# Swapping residues in a minibinder for an Alteromonas acetyltransferase

The target, ribosomal protein S18-alanine N-acetyltransferase from Alteromonas: MTADTYVLQTVAEQDIRAAYAIHKAAVTNHWSYSTFADCVSQPYTLLVSKSEIQVIGYAIILTVADEATLMDIALVPEMRGHGRGKILLHAVTDHCEKNGASSIWLEVRASNHVAQNLYHSFSFQTVEVRKNYYITGATKEDAVIMQRILKDTK

The starting binder, 66 residues long: ESLIEDVIRALRIMARIYEADEDDVEELIEIVEELGDDEKAVKEEGRALIRLLQYYSRDNPARPPI

In silico complex, binder last:
């Protein structure tokens, strides 16, 4: 299963639609399709993770002035926790290195310990905690801001 | 595309993602446009832009979980 999984950068309409379906299912207050689809072009990049021909995950990366931001990343629920997140995150970091980024930034919910542990295993380090950053209805949650330095991983 | 065009496009799309105030975003774009071909200054504003959006988007519930 994991050995058959691969990641590619794409602008293909069917891949964008499949990734958007995953995005919509993953979040309550999702982006519009128009906004999501605009992220296939510079300075944004859409990566899709596939098993055979099926899109099973995606990542959206913004690269500005040598700094990359992981804007969004998701897998279909049945693919989580089976090593496919590592494959996708490897592809994210490889893309950023190949495109000359010196660092990668991301934001993650303080309660999402699974994702934080995954990011730590990829040499992301916490650089800031922003109080009450995420707001869902009446509920507030801190954001953990993490950074990986790419020059130091050579 | 040029770095200034990339920064401006990044600002506009991030504003839609975070549902930022349109007037605030246009003010940021005007600052970037006034930098012109000063690539060092445009690079620094790109960094400042990322930090600014991270700060102000704390009131926006639209961020996807991971």
């Amino acid at each position: 299963m994991t050995a058959d999984t691969y990641v590619l950068q794409t602008v293909a309409e069917q891949d964008i639609r499949a990734a958007y379906a995953i995005h919509k299912a993953a979040v309550t207050n999702h982006w519009s399709y128009s906004t999501f689809a605009d992220c296939v072009s510079q300075p944004y990049t859409l990566l899709v993770s596939k098993s055979e021909i099926q899109v099973i995950g995606y990542a959206i990366i913004l690269t500005v002035a040598d700094e990359a931001t992981l804007m969004d990343i998701a897998l279909v629920p049945e693919m989580r926790g089976h090593g496919r997140g590592k494959i996708l995150l490897h592809a994210v970091t490889d893309h950023c290195e190949k495109n000359g980024a010196s660092s990668i930034w991301l934001e993650v919910r303080a309660s999402n310990h699974v994702a934080q542990n995954l990011y730590h295993s990829f040499s992301f380090q916490t650089v800031e905690v922003r109080k009450n950053y995420y707001i869902t209805g009446a509920t507030k949650e801190d954001a953990v801001i993490m950074q990986r330095i790419l020059k130091d991983t050579k | 595309e040029s770095l200034i065009e990339d920064v401006i496009r990044a600002l506009r799309i991030m504003a839609r993602i975070y549902e930022a105030d349109e007037d605030d975003v246009e003010e940021l774009i005007e600052i970037v446009e006034e930098l012109g071909d000063d690539e060092k200054a445009v690079k620094e504003e790109g960094r400042a832009l990322i930090r600014l959006l991270q700060y102000y988007s704390r009131d926006n519930p639209a961020r996807p979980p991971i």

The target site spans a helix carrying T35 and D38, a loop from S41 to P43, and strands bearing Y44, L62 and V64, along with acidic D66, E67 and E107. No binder here has been made or tested; all structures and outcomes are computed.

Each step alters the parent sequence, the best design so far. Swaps are always in the binder.

## R to K at position 16, P to A at 64

Would one anticipate this variant to bind less well than the starting sequence? No, comparable binding is predicted, so neither swap is kept. K16 preserves the salt bridge to target D38 but loses arginine's hydrogen bond and packing with target T35. A64 gives up proline's contact with target W31. Neither lost interaction appears essential.

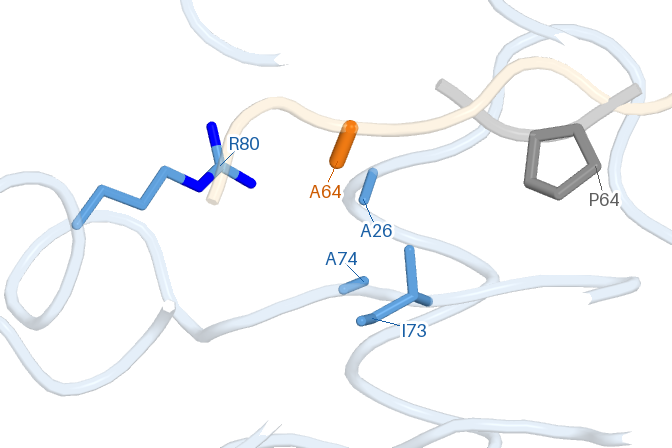
P to A at position 64, old side chain gray and new orange, with target A26, I73 and A74 in blue. Dashes in these pictures mark polar contacts in a single prediction; the description keeps to bonds found in a majority of the models.

## A to F at position 10, K to G at 43, Q to Y at 54, A to L at 62

Does binding get worse or better with these swaps? Far worse, by prediction. F10 still meets target L62 but loses the backbone hydrogen bond to target Y44. G43 hardly reaches target A65, and Y54 lacks glutamine's backbone hydrogen bonds to target R130 and Y133. Any of these losses could contribute.

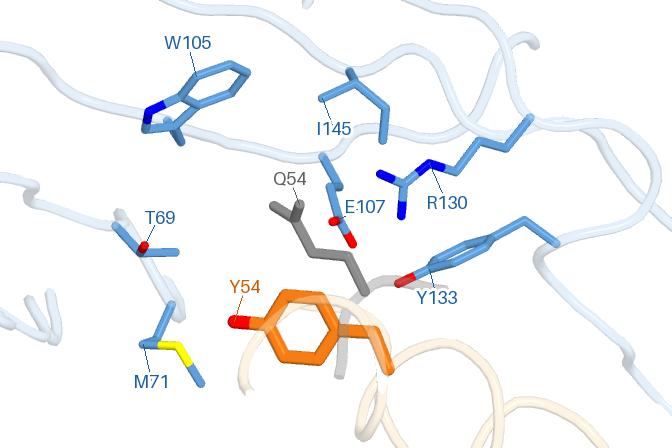
Q to Y at position 54, with target T69, E107, R130 and Y133.

## R to H at position 9, A to I at 62

How does this pair change affinity? It is expected to lower it. R9, in the binder's first helix, hydrogen-bonds to the backbone of target D38, S41 and Q42; the shorter histidine only rests against target P43. Since loop position 62 scarcely meets the target, those missing bonds are the likelier cause.

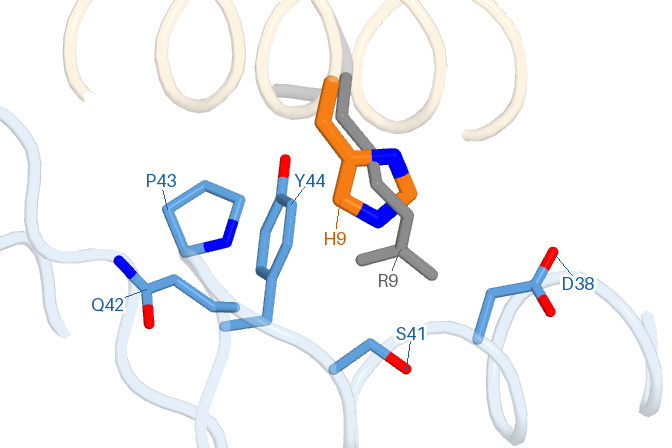
R to H at position 9, with target D38, S41, Q42 and P43.

## I to V at position 13, R to K at 47, Q to K at 54, S to H at 57

Would one anticipate weaker binding from this variant? No, better binding is predicted, and it becomes the parent sequence. In the third helix, K54 gains a salt bridge to target E107 and a hydrogen bond to target T69. K47 pairs with target D66 where arginine paired with E67. V13 retains contact with target Y44, while H57 only grazes target Y133. Matching lysines to acidic residues plausibly helps, though no swap is tested alone.

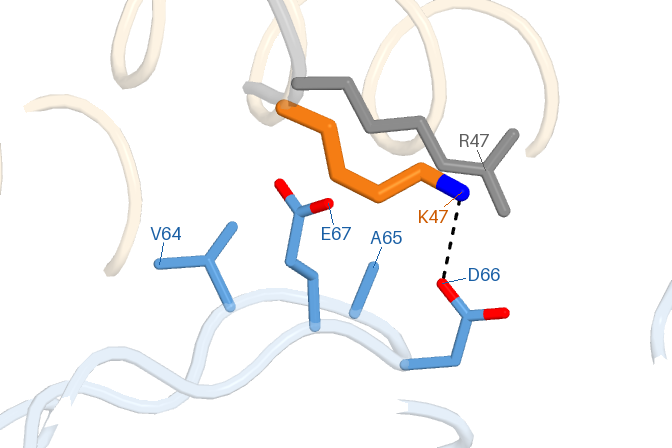
R to K at position 47, with target V64, A65, D66 and E67.

## R to A at position 16, I to F at 17, Y to Q at 55, A to W at 62

Is binding worse or better than with the new parent? Much worse, in the model. A16 cannot form the salt bridge to target D38. The larger F17 reaches target C39 and M71, but the binder shifts and K54 loses its backbone hydrogen bond to target Y133. Added contact need not mean a better fit.

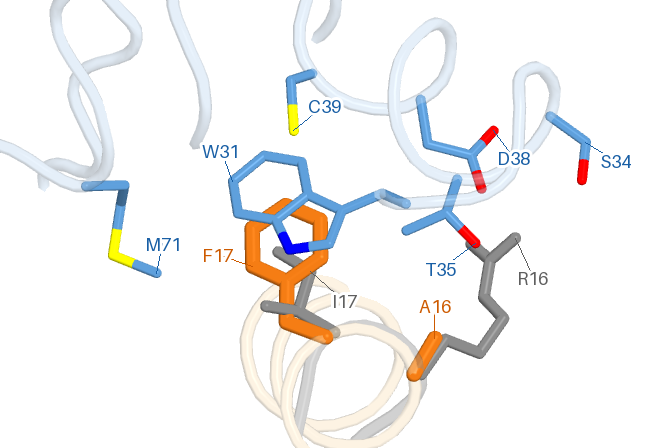
I to F at position 17 and R to A at 16, with target W31, T35, D38 and M71.

## R to K at position 9, A to W at 10, N to D at 60, P to I at 65

What do these swaps do to affinity? They are predicted to lower it sharply. K9 keeps the hydrogen bonds to the target backbone but lacks the parent's salt bridge from R9 to target D38. W10 extends to target V64, while K43 and K47 lose contact with target A65. Tryptophan's bulk may push the third helix away.

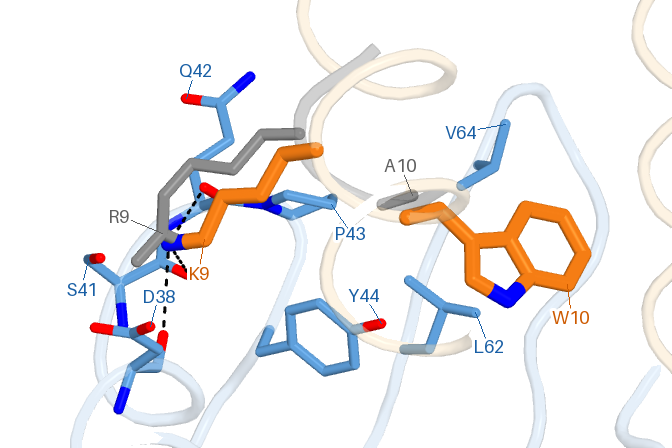
R to K at position 9 and A to W at 10, with target D38, Y44, L62 and V64.

## V to E at position 13, R to Q at 63

Should this variant bind less well than the parent sequence? Yes, far weaker binding is anticipated. The binder cannot be placed reliably, so its contacts offer no explanation. One possibility is that glutamate brings an unwelcome charge to where valine rests on target Y44, near acidic target D38.

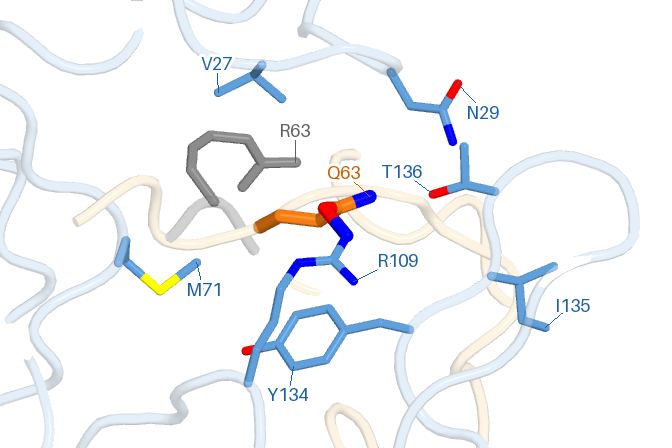
R to Q at position 63, with target V27, N29 and Y134.

## A to P at position 62, R to P at 63

Does binding get worse or better with two prolines? Most likely neither, by prediction, and the parent stays. P63 settles against target V27, whereas arginine only brushes target N29, and P62 skims target W31 and Y134. These loop contacts seem to add little.

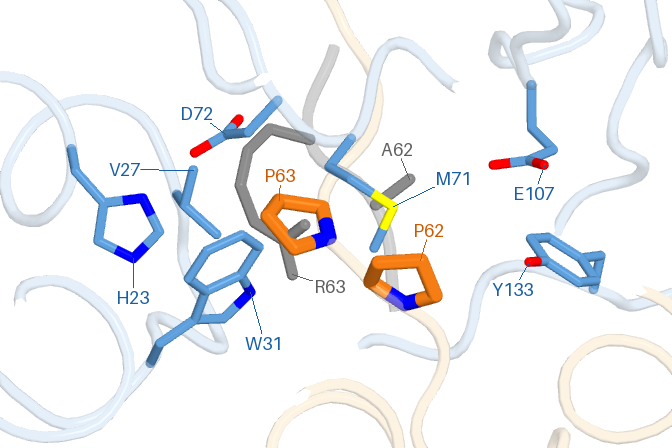
A to P at position 62 and R to P at 63, with target V27 and W31.

## Y to K at position 55, P to A at 64

How does this pair affect affinity? Predicted affinity hardly moves, and neither swap is kept. Like tyrosine, K55 lies against target R130, although it brings two positive charges close together. Position 64 makes only glancing contacts either way. An aromatic ring at 55 appears dispensable.

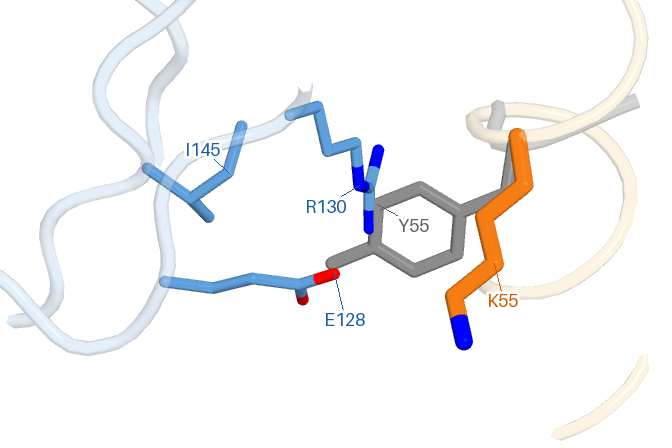
Y to K at position 55, with target E128, R130 and I145.

## R to P at position 63, P to W at 65

Would one expect this variant to bind less well? No, similar binding is expected, leaving the parent in place. Unlike proline, W65 brushes a broad patch including target A26, I73 and R80, but it settles nowhere. P63 is likewise peripheral. Size without firm packing apparently buys little.

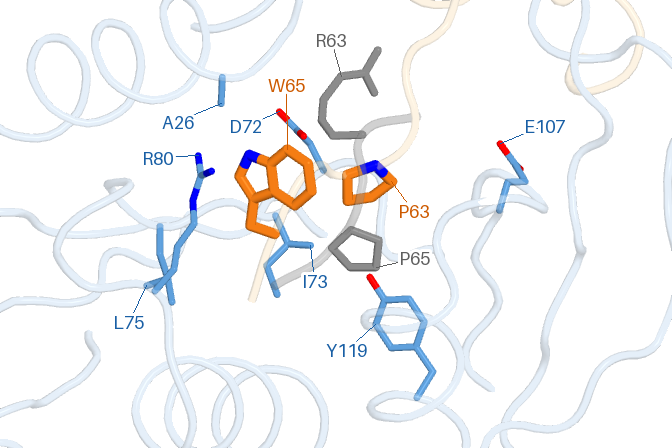
P to W at position 65 and R to P at 63, with target A26, D72, I73 and R80.

## R to A at position 16, R to K at 51

Is binding worse or better without these arginines? Neither, in the model, so the parent stands. Salt bridges to target D38 and E67 disappear, while A16 meets target T35 and V13 gains contact with target D38. The packing may compensate, or the bridges may be worth little. This suggests that A16 alone does not explain its earlier poor showing alongside F17.

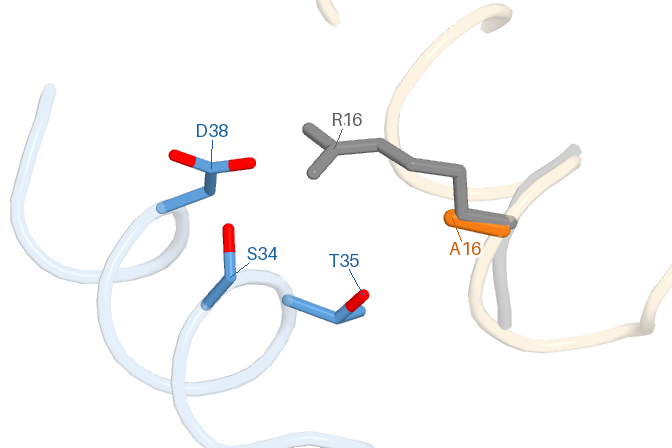
R to A at position 16, with target S34, T35 and D38.

## A to P at position 62, P to F at 65

How do these loop swaps change affinity? They are predicted to leave it about the same and are not carried forward. Where proline has no lasting contact, F65 nestles against target A26 and V27, and its backbone hydrogen-bonds to that of target I73. The contacts do not explain why no benefit follows.

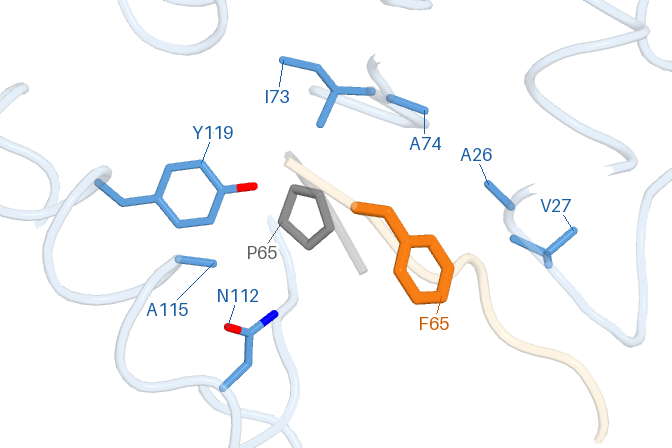
P to F at position 65, with target A26, V27 and I73.

## R to Y at position 9, A to F at 10, D to F at 59, N to H at 60

Would one anticipate weaker binding here? Yes, much weaker binding is predicted. Y9 still hydrogen-bonds to the backbone of target D38 but loses the salt bridge and the bonds to target S41 and Q42. F10 keeps alanine's contacts, while K54 loses its hydrogen bonds to target T69 and Y133. Positions 59 and 60 hardly engage the target, so the first-helix swaps are likelier causes.

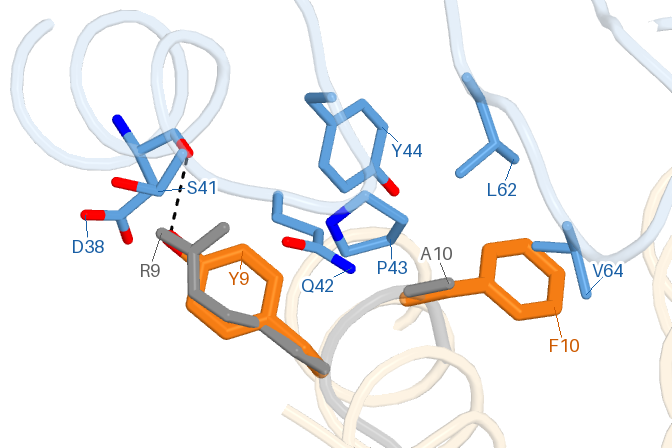
R to Y at position 9 and A to F at 10, with target D38, S41, Y44 and L62.

## I to H at position 17, R to Y at 58, R to L at 63, P to A at 64

Does binding worsen or improve with this set? It is computed to worsen greatly. H17 gains a hydrogen bond to target W31 but loses isoleucine's packing against target T35. The other positions make faint contacts at most. A polar ring may suit this spot poorly, though its effect is not isolated.

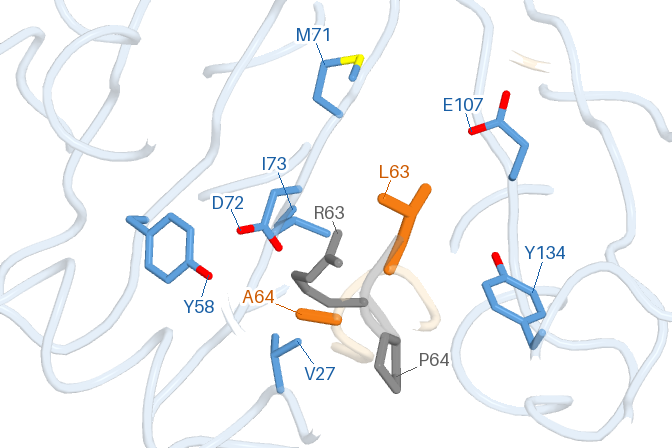
R to L at position 63 and P to A at 64, with target M71, I73 and Y134.

## D to L at position 6, I to V at 50

How does this pair change affinity? It is predicted to raise it, and the variant becomes the parent sequence. L6 lies against target Q42 without aspartate's hydrogen bond. V50 touches target L62 as well as V64, and K47 also gains contact with target V64. Closer nonpolar packing, or one less negative charge facing an acidic site, could explain the gain.

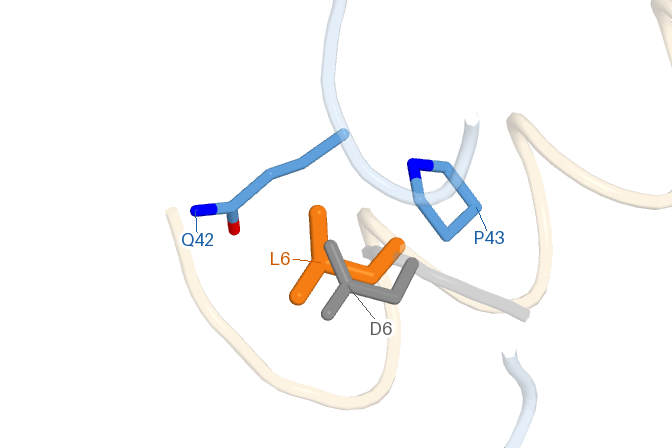
D to L at position 6, with target Q42 and P43.

## A to V at position 10, V to A at 13, M to E at 14, K to M at 47

Should this variant bind less well than the new parent? Yes, far weaker binding is expected. V10 loses the backbone hydrogen bond to target Y44, which A13 scarcely reaches. E14 hydrogen-bonds to that tyrosine but abandons target L62, and uncharged M47 cannot pair with target D66. The binder shifts, and R9 loses its bonds to target D38. No single cause stands out.

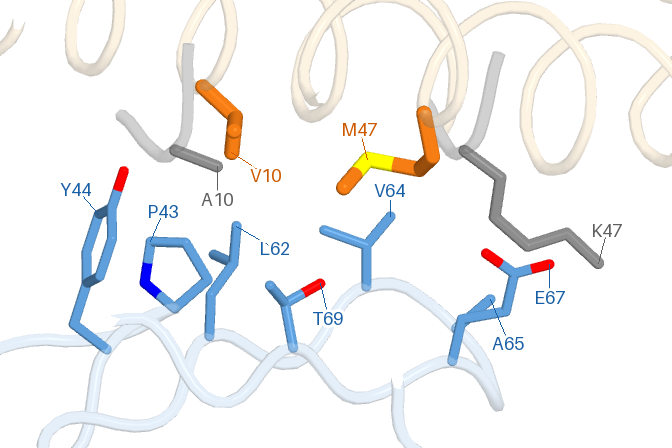
K to M at position 47 and A to V at 10, with target Y44, L62, V64 and E67.

## What this target wants from a binder

The best design by prediction carries L6, V13, K47, V50, K54 and H57: ESLIELVIRALRVMARIYEADEDDVEELIEIVEELGDDEKAVKEEGKALVRLLKYYHRDNPARPPI

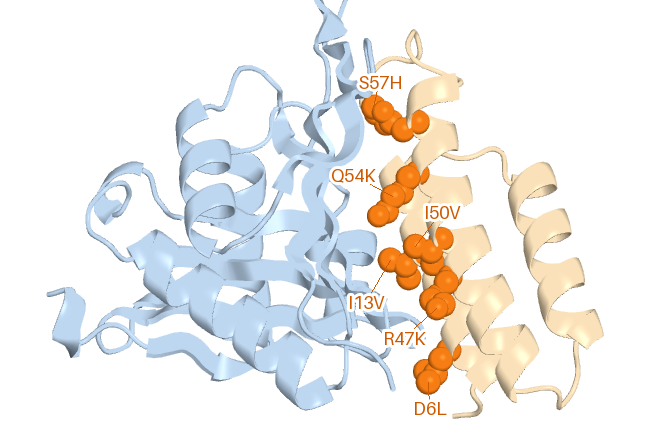
The final complex, target pale blue and binder pale orange, with side chains that differ from the start as orange spheres.

The predictions favor an interface carried by the binder's first and third helices, although grouped swaps make each preference an inference. In the first helix, they favor arginine at 9 to reach the target backbone at D38, S41 and Q42, and small alanine at 10 beside target Y44 and L62. Moderately sized nonpolar side chains suit positions 6, 13, 14 and 17. In the third helix, they favor lysines at 47 and 54, facing target D66 and E107, with compact valine at 50 against target L62 and V64.

Predicted binding falls in every variant that replaces R9, enlarges A10, puts glutamate at 13 or 14, or puts a ring at 17, so these are the swaps to avoid. Positions 16, 51 and 55 appear more tolerant, and new contacts from loop positions 62 to 65 bring no clear predicted gain.